Redesigning a minibinder for an Acidithrix DUF501 protein

The target is a DUF501 domain-containing protein from Acidithrix: MNIDLWEGPSEVDYNHVERLLGRPPQGRFVVVARRISTGIPSVIACWPIIEERLPMPTLFWLCDPPISLAVSRLESGGIIKEIRESLDLDLVEYGHRTYSSIRDGLIPDDYLGPRPSGGVGGTRSGFKCLHAHVGWHIVSKVDAPTLYVLEHHPQSLDLSDVRVLGMPAGLGCVSDLHVDALS

The starting design is a 66-residue minibinder: MIAEFENEDYRYTVNAIRIGPNVVHAAAFKFPKDKDDKRISGAEFEVEVDPDDDPEEIRLKIIDKL

The two are predicted to dock like this:
């Protein structure tokens, strides 16, 4: 199973991620982005099946405290409604399909258990959670809701202190197209 | 970022992510220069690539499909 090609996190990274999440991580994960100034994990990629039986819909999970706080402030300030009113929803739906295609492609065709559903943050349609979109955008650079924020609220969200790392097996050669985009 | 360009009324960005060994997903986003117009629009598409294509070869294939 492709999960065996994902080297687990180091003990240091595991402990950081556990503290940042506030609970033990449930499944295999790999750190895919770090805060440049501290080296602490910013985004993790989560294997889409926990213990060979439980689906994990969230492929990329934001765990960077300054960015998470900034996103929470934006959400409290009404950014979700603003984006829903301003953004072409077809771009959001396209994003959900792209996200789920990548996540679901990690799962072997012969897996018989429950499969994850939905797109970004497990959402089937529409836009509900900026945190999940920002985590996806840090890796992908194609998330329309996050691009809206960066264009129209540039002083409210700072992604410049984050470096994307090499992706684990099965996530393709994402780093070849996006490494320089973080600088 | 794959490309960034502009005309009199709009600024465009193009980004991409590989979604399979032979497939890249590209997204071109269009931002009005009019500060009163916050609407973001664009086009998203897939580009067939070779697994051995380097980043510049992929960029050119994306640009050709714009």
């Amino acid at each position: 199973m492709n999960i065996d090609l994902w080297e687990g996190p180091s003990e240091v990274d595991y402990n950081h991620v556990e503290r940042l999440l506030g609970r033990p991580p449930q499944g295999r994960f790999v750190v895919v982005a770090r805060r440049i100034s501290t080296g602490i994990p910013s985004v993790i990629a989560c294997w889409p099946i926990i213990e060979e039986r439980l689906p994990m819909p969230t492929l990329f999970w934001l765990c960077d405290p300054p960015i998470s706080l900034a996103v929470s402030r934006l959400e409290s300030g009404g950014i979700i409604k603003e984006i829903r009113e301003s953004l072409d929803l077809d771009l959001v739906e396209y994003g959900h399909r792209t996200y789920s295609s990548i996540r679901d492609g990690l799962i072997p065709d012969d897996y018989l258990g429950p499969r994850p559903s939905g797109g970004v943050g497990g959402t089937r349609s529409g836009f509900k959670c900026l945190h999940a979109h920002v985590g996806w955008h840090i890796v992908s650079k194609v998330d329309a809701p996050t691009l809206y924020v960066l264009e129209h609220h540039p002083q409210s969200l700072d992604l410049s202190d984050v470096r994307v790392l090499g992706m684990p097996a099965g996530l393709g050669c994402v780093s070849d197209l996006h490494v320089d985009a973080l600088s | 970022m794959i490309a960034e360009f502009e005309n009199e009324d709009y600024r465009y960005t193009v980004n991409a992510i590989r979604i399979g060994p032979n497939v890249v997903h590209a997204a071109a986003f269009k931002f009005p220069k009019d500060k009163d117009d916050k609407r973001i629009s664009g086009a998203e598409f897939e580009v067939e690539v070779d697994p051995d294509d380097d980043p510049e070869e992929i960029r050119l294939k994306i640009i050709d499909k714009l």

The binder lays its strands and a loop across a largely helical site. The target offers nonpolar side chains there, including L87, L91, Y94, I102, L147 and Y148, along with charged ones such as E82, K141 and E151. Every residue named here with a number above 66 is the target's.

None of these binders has been made or tested; all structures and outcomes are computed. Each step changes the best design so far, the incumbent, and its changes are dropped unless they improve on it.

1. Binder I19 rests on target I102, and F29 sits among L91, V142, A144 and L147. Does I19E/F29Y disrupt association with the target? Yes, predicted association is weaker. E19 only grazes S101, while Y29 keeps most of the ring's packing and hydrogen-bonds to the backbone of V142. Added polarity at nonpolar contacts probably costs more than that bond repays.

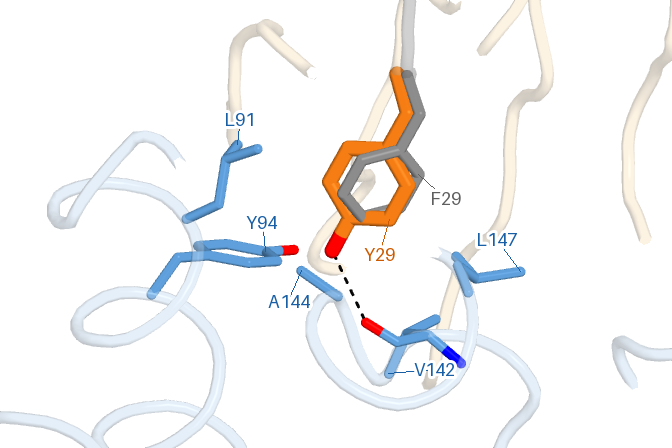
F29Y is shown with the old side chain in gray, the new one in orange, and target L91, V142, A144 and L147 in blue. Here and below, any dashes link polar atoms that lie close in one sampled model; the text follows the consensus of the predictions, so the two can differ.

2. Binder N15 hydrogen-bonds to the backbone of target K141, and P55 touches D176. Is binding impaired by N15K/P55A? No, predicted binding is preserved, though the incumbent stays. K15 lies against K141 and L147 without the hydrogen bond, and A55 makes no lasting contact. Neither lost interaction seems essential.

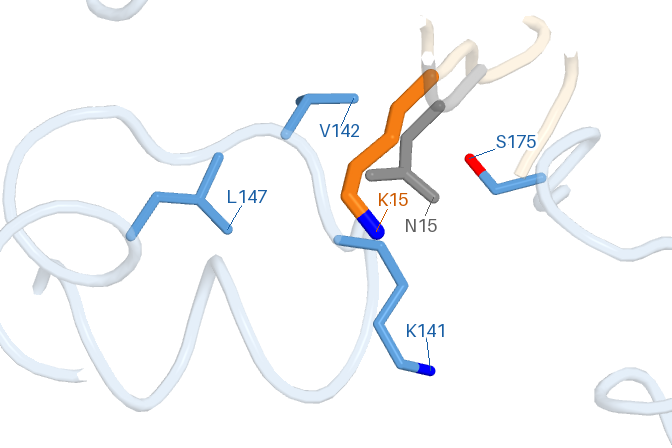
N15K is shown near target K141, V142 and L147.

3. R11H/P55H replaces the arginine that forms a salt bridge with target E151 and the proline beside D176. How does this variant fare against the incumbent? It is predicted to fare worse. H11 hydrogen-bonds to E151, and H55 leans on L177. Trading a charge pair for a probably neutral interaction may be the cost, although H55 could contribute.

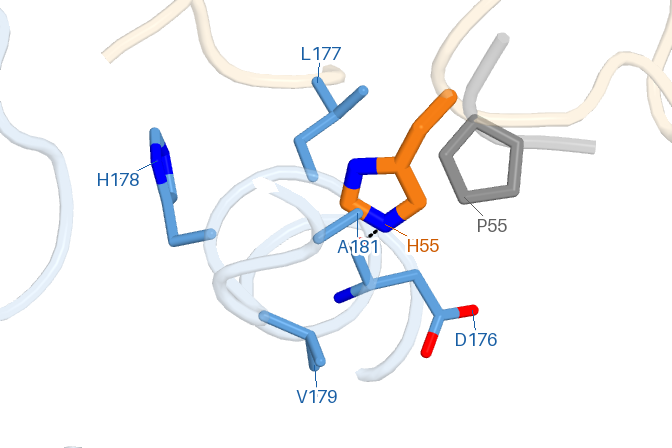
P55H is shown with target D176, L177 and H178.

4. Binder K38 pairs with target E82 and lies along Y148 and H152, while S41 just brushes L91. Does K38V/S41D disrupt association? Yes, severely in the prediction. The variant has no reliable placement, so its contacts cannot be read. Valine lacks lysine's reach and charge, and aspartate adds an acid near an acidic stretch of the target; either could matter.

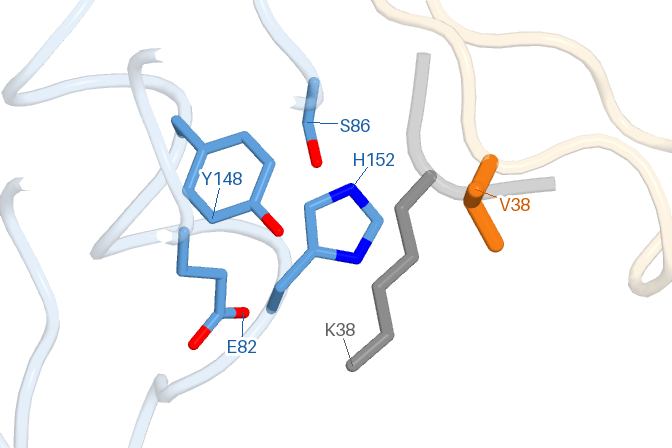
K38V is laid onto the earlier pose, beside target E82, Y148 and H152.

5. N15E/P55E changes the binder residues touching target K141 and D176. Is binding impaired? Yes, predicted binding falls sharply, and no dependable complex emerges. Since step 2 tolerates replacing both residues, the likelier problem is the incoming glutamates, perhaps through repulsion from target acids such as D176.

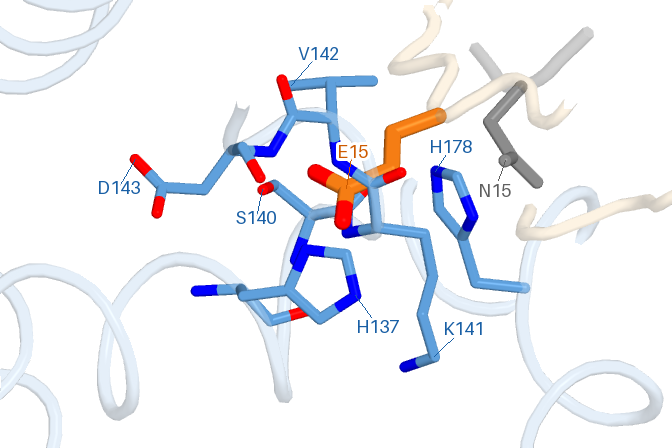
N15E is overlaid on the earlier pose, near target K141, V142 and D143.

6. Binder I17 nestles among target W136, S140, V174 and H178, and P55 meets D176. How does I17E/P55A compare with the incumbent? It fares far worse in the prediction, with no trustworthy binding position. P55A also appears in the harmless step 2, so suspicion falls on I17E, which would put a charge in a largely nonpolar pocket.

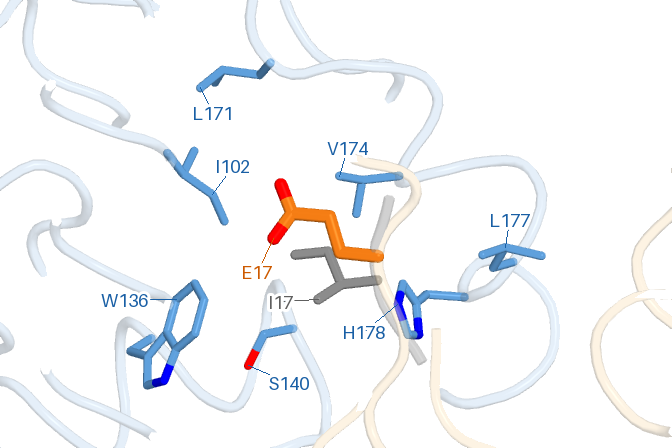
I17E is placed on the earlier pose, among target W136, S140, V174 and H178.

7. Binder R11 and F31 both meet target E151, through a salt bridge and packing respectively. Does R11N/F31L disrupt association? Yes, modelled association is much weaker, and the binder's placement is uncertain. Removing the positive charge and the broad ring together may leave E151 poorly partnered.

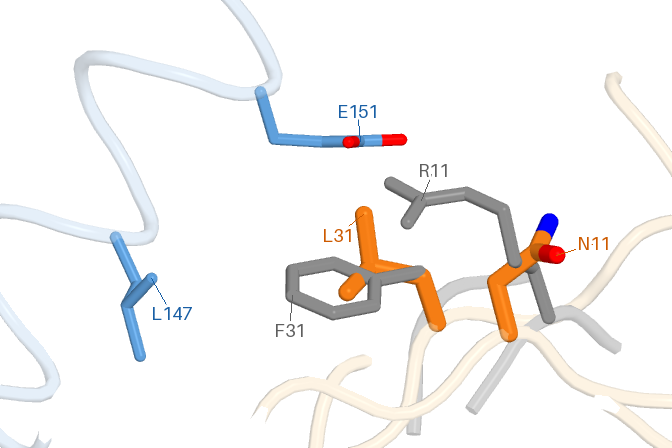
R11N and F31L are laid onto the earlier pose, with target L147 and E151.

8. Binder I40 sits against target L87 and Y148, and S41 grazes L91. Is binding impaired by I40V/S41T? Not at all; predicted binding is enhanced, and this becomes the incumbent. V40 keeps the same packing partners, and its backbone now hydrogen-bonds to the backbones of S86 and D88. T41 lightly touches D88 and L91. The pair may help this segment settle against the target, though neither change can be credited alone.

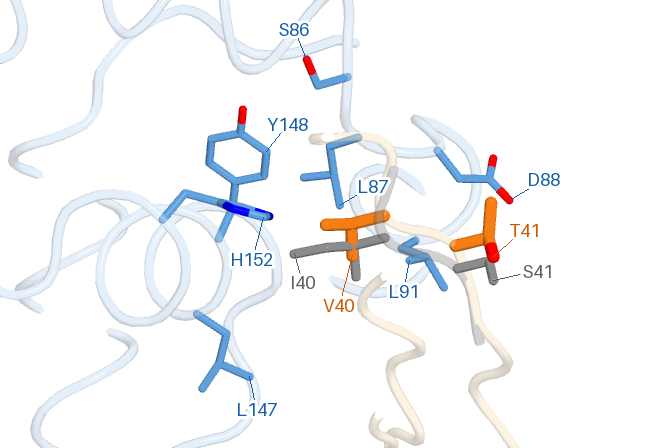
I40V and S41T are shown with target S86, L87, D88, L91 and Y148.

9. Binder I2 has no stable target contact, and R59 only skims target L182. How does I2Y/R59D fare against the incumbent? It is predicted to fare far worse. Y2 brushes the stretch from S175 to V179, D59 and A3 contact V179, and F5 reaches L182. These added contacts do not explain the loss.

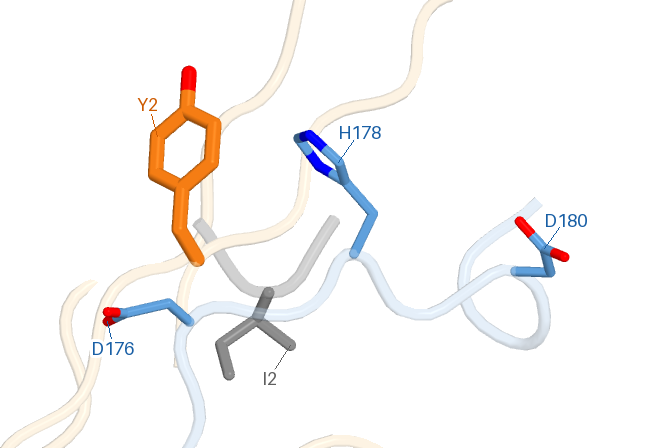
I2Y is shown near target D176, H178 and D180.

10. Binder T13 makes no lasting contact, while E44 lies against target L91 and Y94. Does T13K/E44P disrupt association? No, predicted association is greatly promoted, and both changes are kept. K13 forms a salt bridge with E151, P44 rests on Y94, and the backbone of F45 hydrogen-bonds to Y94. Binder R18 also pairs with D176, and N15 regains its bond to K141. A new charge pair and the removal of an acid from a nonpolar surface could both help.

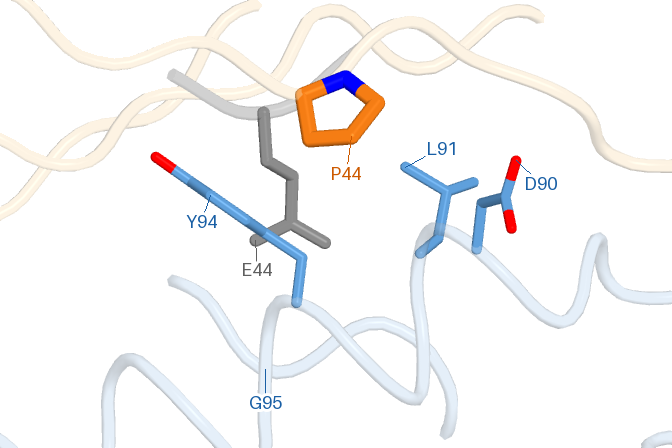
E44P is shown with target D90, L91 and Y94.

11. Binder V40 contacts target L87 and Y148, and P55 now only grazes L177. Is binding impaired by V40I/P55E? Yes, it is predicted to be. I40 retains valine's packing and backbone bonds, so those bonds do not require valine, and E55 touches V179. The contacts offer no clear cause, though glutamate may again be unwelcome near D176.

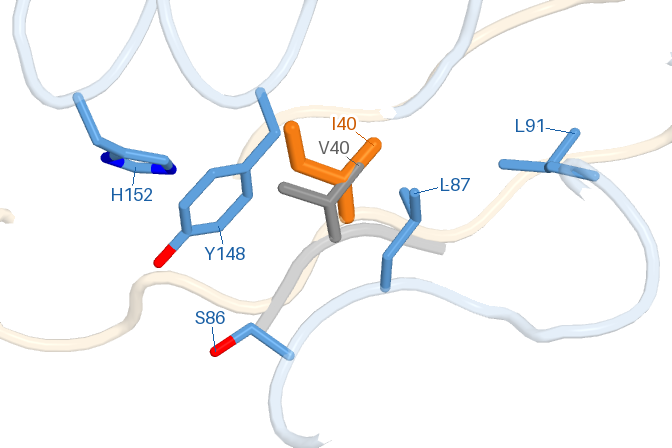
V40I is shown with target S86, L87 and Y148.

12. G42I/P55I replaces a glycine lightly touching target D88 and L91, and the proline near L177. How does it compare with the incumbent? It fares far worse in the model. I42 reaches L91, and I55 meets L177 and L182, but V40 loses its backbone bond to D88, I17 leaves S140, and H25 no longer packs against T98. The added bulk may pry existing contacts apart.

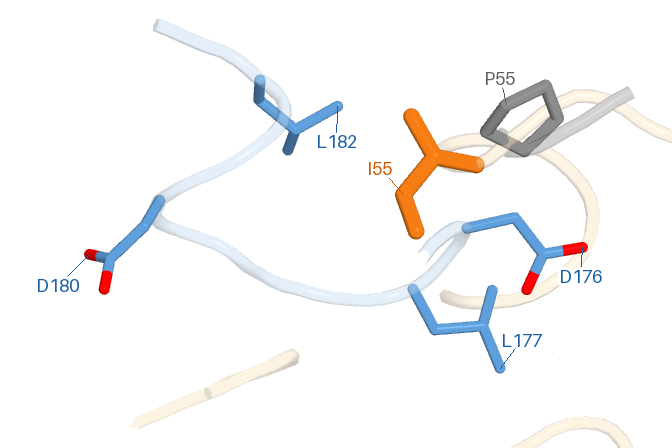
P55I is shown with target D176, L177 and L182.

13. Binder H25 lies against target Y94 and T98, hydrogen-bonding to the latter, while V40 sits on L87 and Y148. Does H25E/V40I disrupt association? Yes, the predicted disruption is large. I40 keeps the local contacts, but E25 holds only Y94. The binder shifts, gaining some contacts while losing the K13 salt bridge and the N15 hydrogen bond. Losing histidine's fit with T98 is a plausible cause.

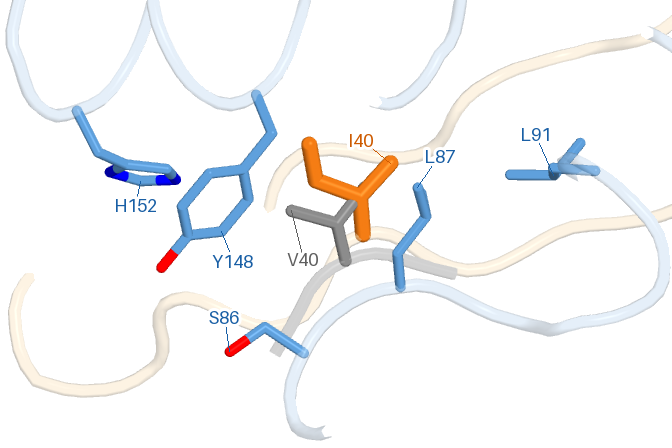
V40I is shown among target L87, L91, Y148 and H152.

14. Binder P21 has no regular partner on the target, and K38 at this stage touches just H152. Is binding impaired by P21Q/K38R? No, computed binding is about the same, and the incumbent stands. Q21 stays free, while R38 keeps H152, forms a salt bridge with E82 and hydrogen-bonds to H153. Such polar links may only just repay the cost of displacing water.

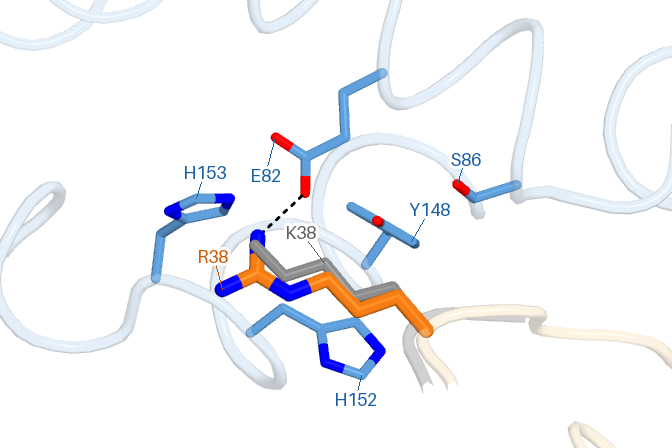
K38R is shown with target E82, H152 and H153.

15. Binder R18 pairs with target D176, and V40 covers L87 and Y148. How does R18E/V40K fare against the incumbent? Far worse, by prediction, with no convincing bound arrangement. E18 would face a like charge, and K40 would bring a charge onto nonpolar side chains. Either might be enough.

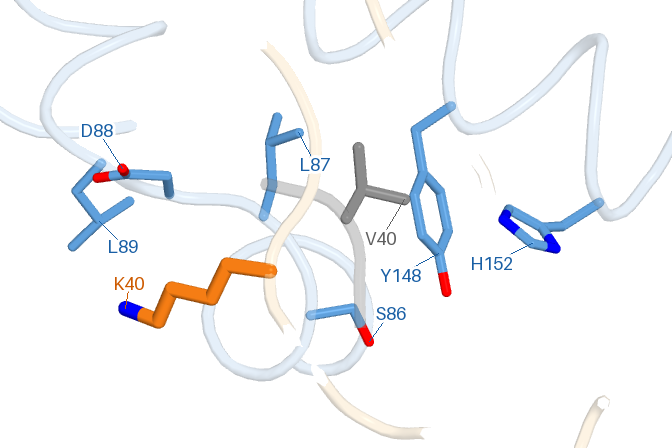
V40K is overlaid on the earlier pose, near target L87, D88 and Y148.

16. Binder I19 contacts target S101 and I102, and I58 rests on L177. Does I19W/I58R disrupt association? Yes, modelled association drops steeply. W19 lies on R97, T98 and S101, leaving I102, and R58 finds no stable partner. The R18 salt bridge and the F45 backbone bond also disappear. An oversized ring, a charge replacing a nonpolar helix residue, or both could be responsible.

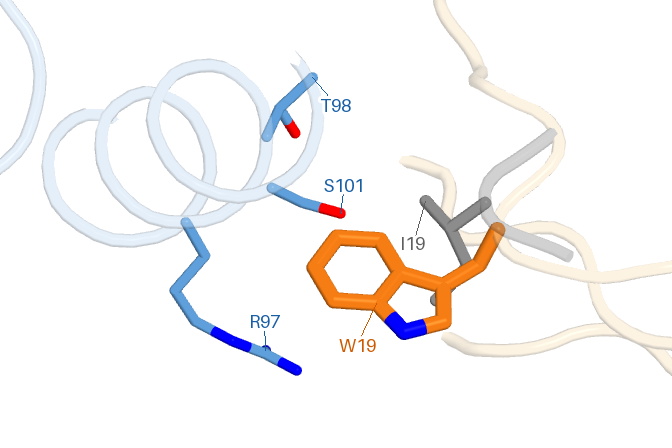
I19W is shown beside target R97, T98 and S101, with the old binder laid onto the new pose.

17. Binder A27 scarcely reaches target L91, and V40 sits against L87 and Y148. Is binding impaired by A27V/V40F? Yes, predicted binding is weaker. V27 meets Y94, and F40 extends its packing to S86, L91, A144 and L147, but the binder shifts and K38 loses H152. The larger side chains seem to win contact at the expense of overall fit.

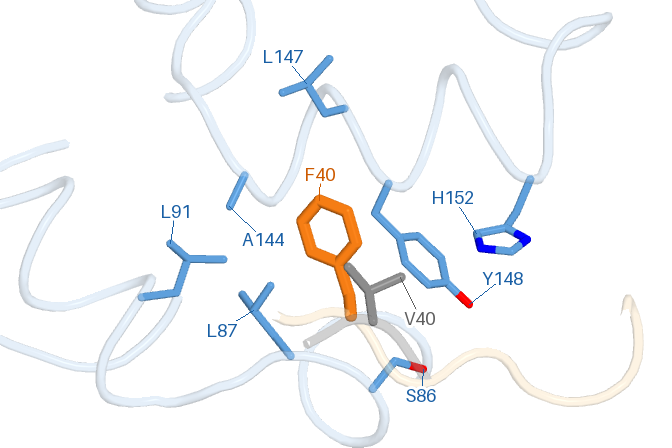
V40F is shown with target L87, L91, A144, L147 and Y148.

18. Binder N7 has no persistent contact, and N15 hydrogen-bonds to the backbone of target K141. How does N7D/N15Y compare with the incumbent? It is predicted to fare better, and both changes are kept. D7 remains without a partner, while Y15 gives up the hydrogen bond and rests on L147. Covering that leucine with a ring is the likely benefit, though an indirect effect of D7 is possible.

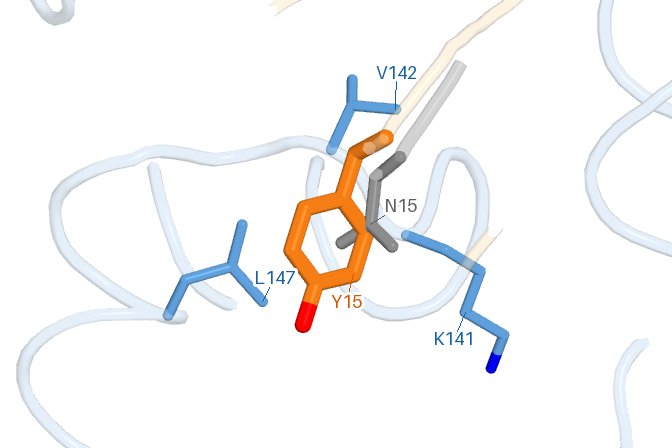
N15Y is shown with target K141, V142 and L147.

The best design carries N7D/T13K/N15Y/I40V/S41T/E44P, has a confidently modelled interface, and is predicted to bind far better than the start: MIAEFEDEDYRYKVYAIRIGPNVVHAAAFKFPKDKDDKRVTGAPFEVEVDPDDDPEEIRLKIIDKL

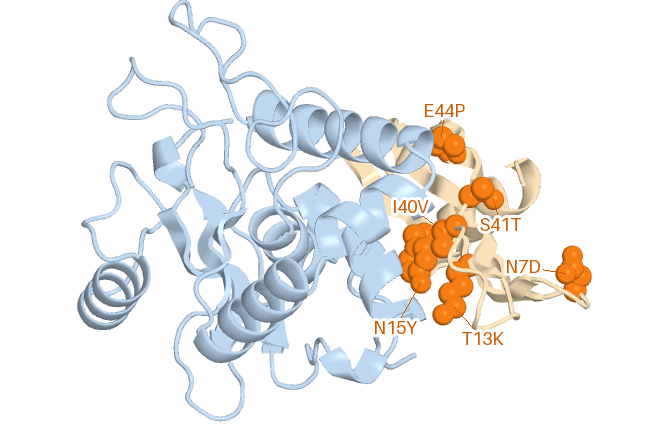
The final complex is shown with the target in pale blue, the binder in pale orange, and side chains that differ from the start as orange spheres.

For this target, the predictions favor a well-fitted nonpolar face. Binder F29 covers target L91, A144 and L147, Y15 joins it on L147, I17 meets S140 and V142, and I19 meets I102. Target Y94 is held by H25, P44 and the backbone of F45, with H25 also hydrogen-bonding to T98.

Around that face, they favor a positive partner for target E151, supplied by K13 with F31 alongside. They also favor a compact, branched side chain at binder position 40, on L87 and Y148, with its backbone bonded to S86 and D88 and T41 beside it.

The changes to avoid are acids at binder positions 17, 19 and 25, a charge at 40, and much more bulk at 19, 40 or 42. No variant at position 55 improves on its incumbent. Because every change comes paired with another, these preferences are inferences, but together they suggest that preserving the overall fit matters more than adding contacts.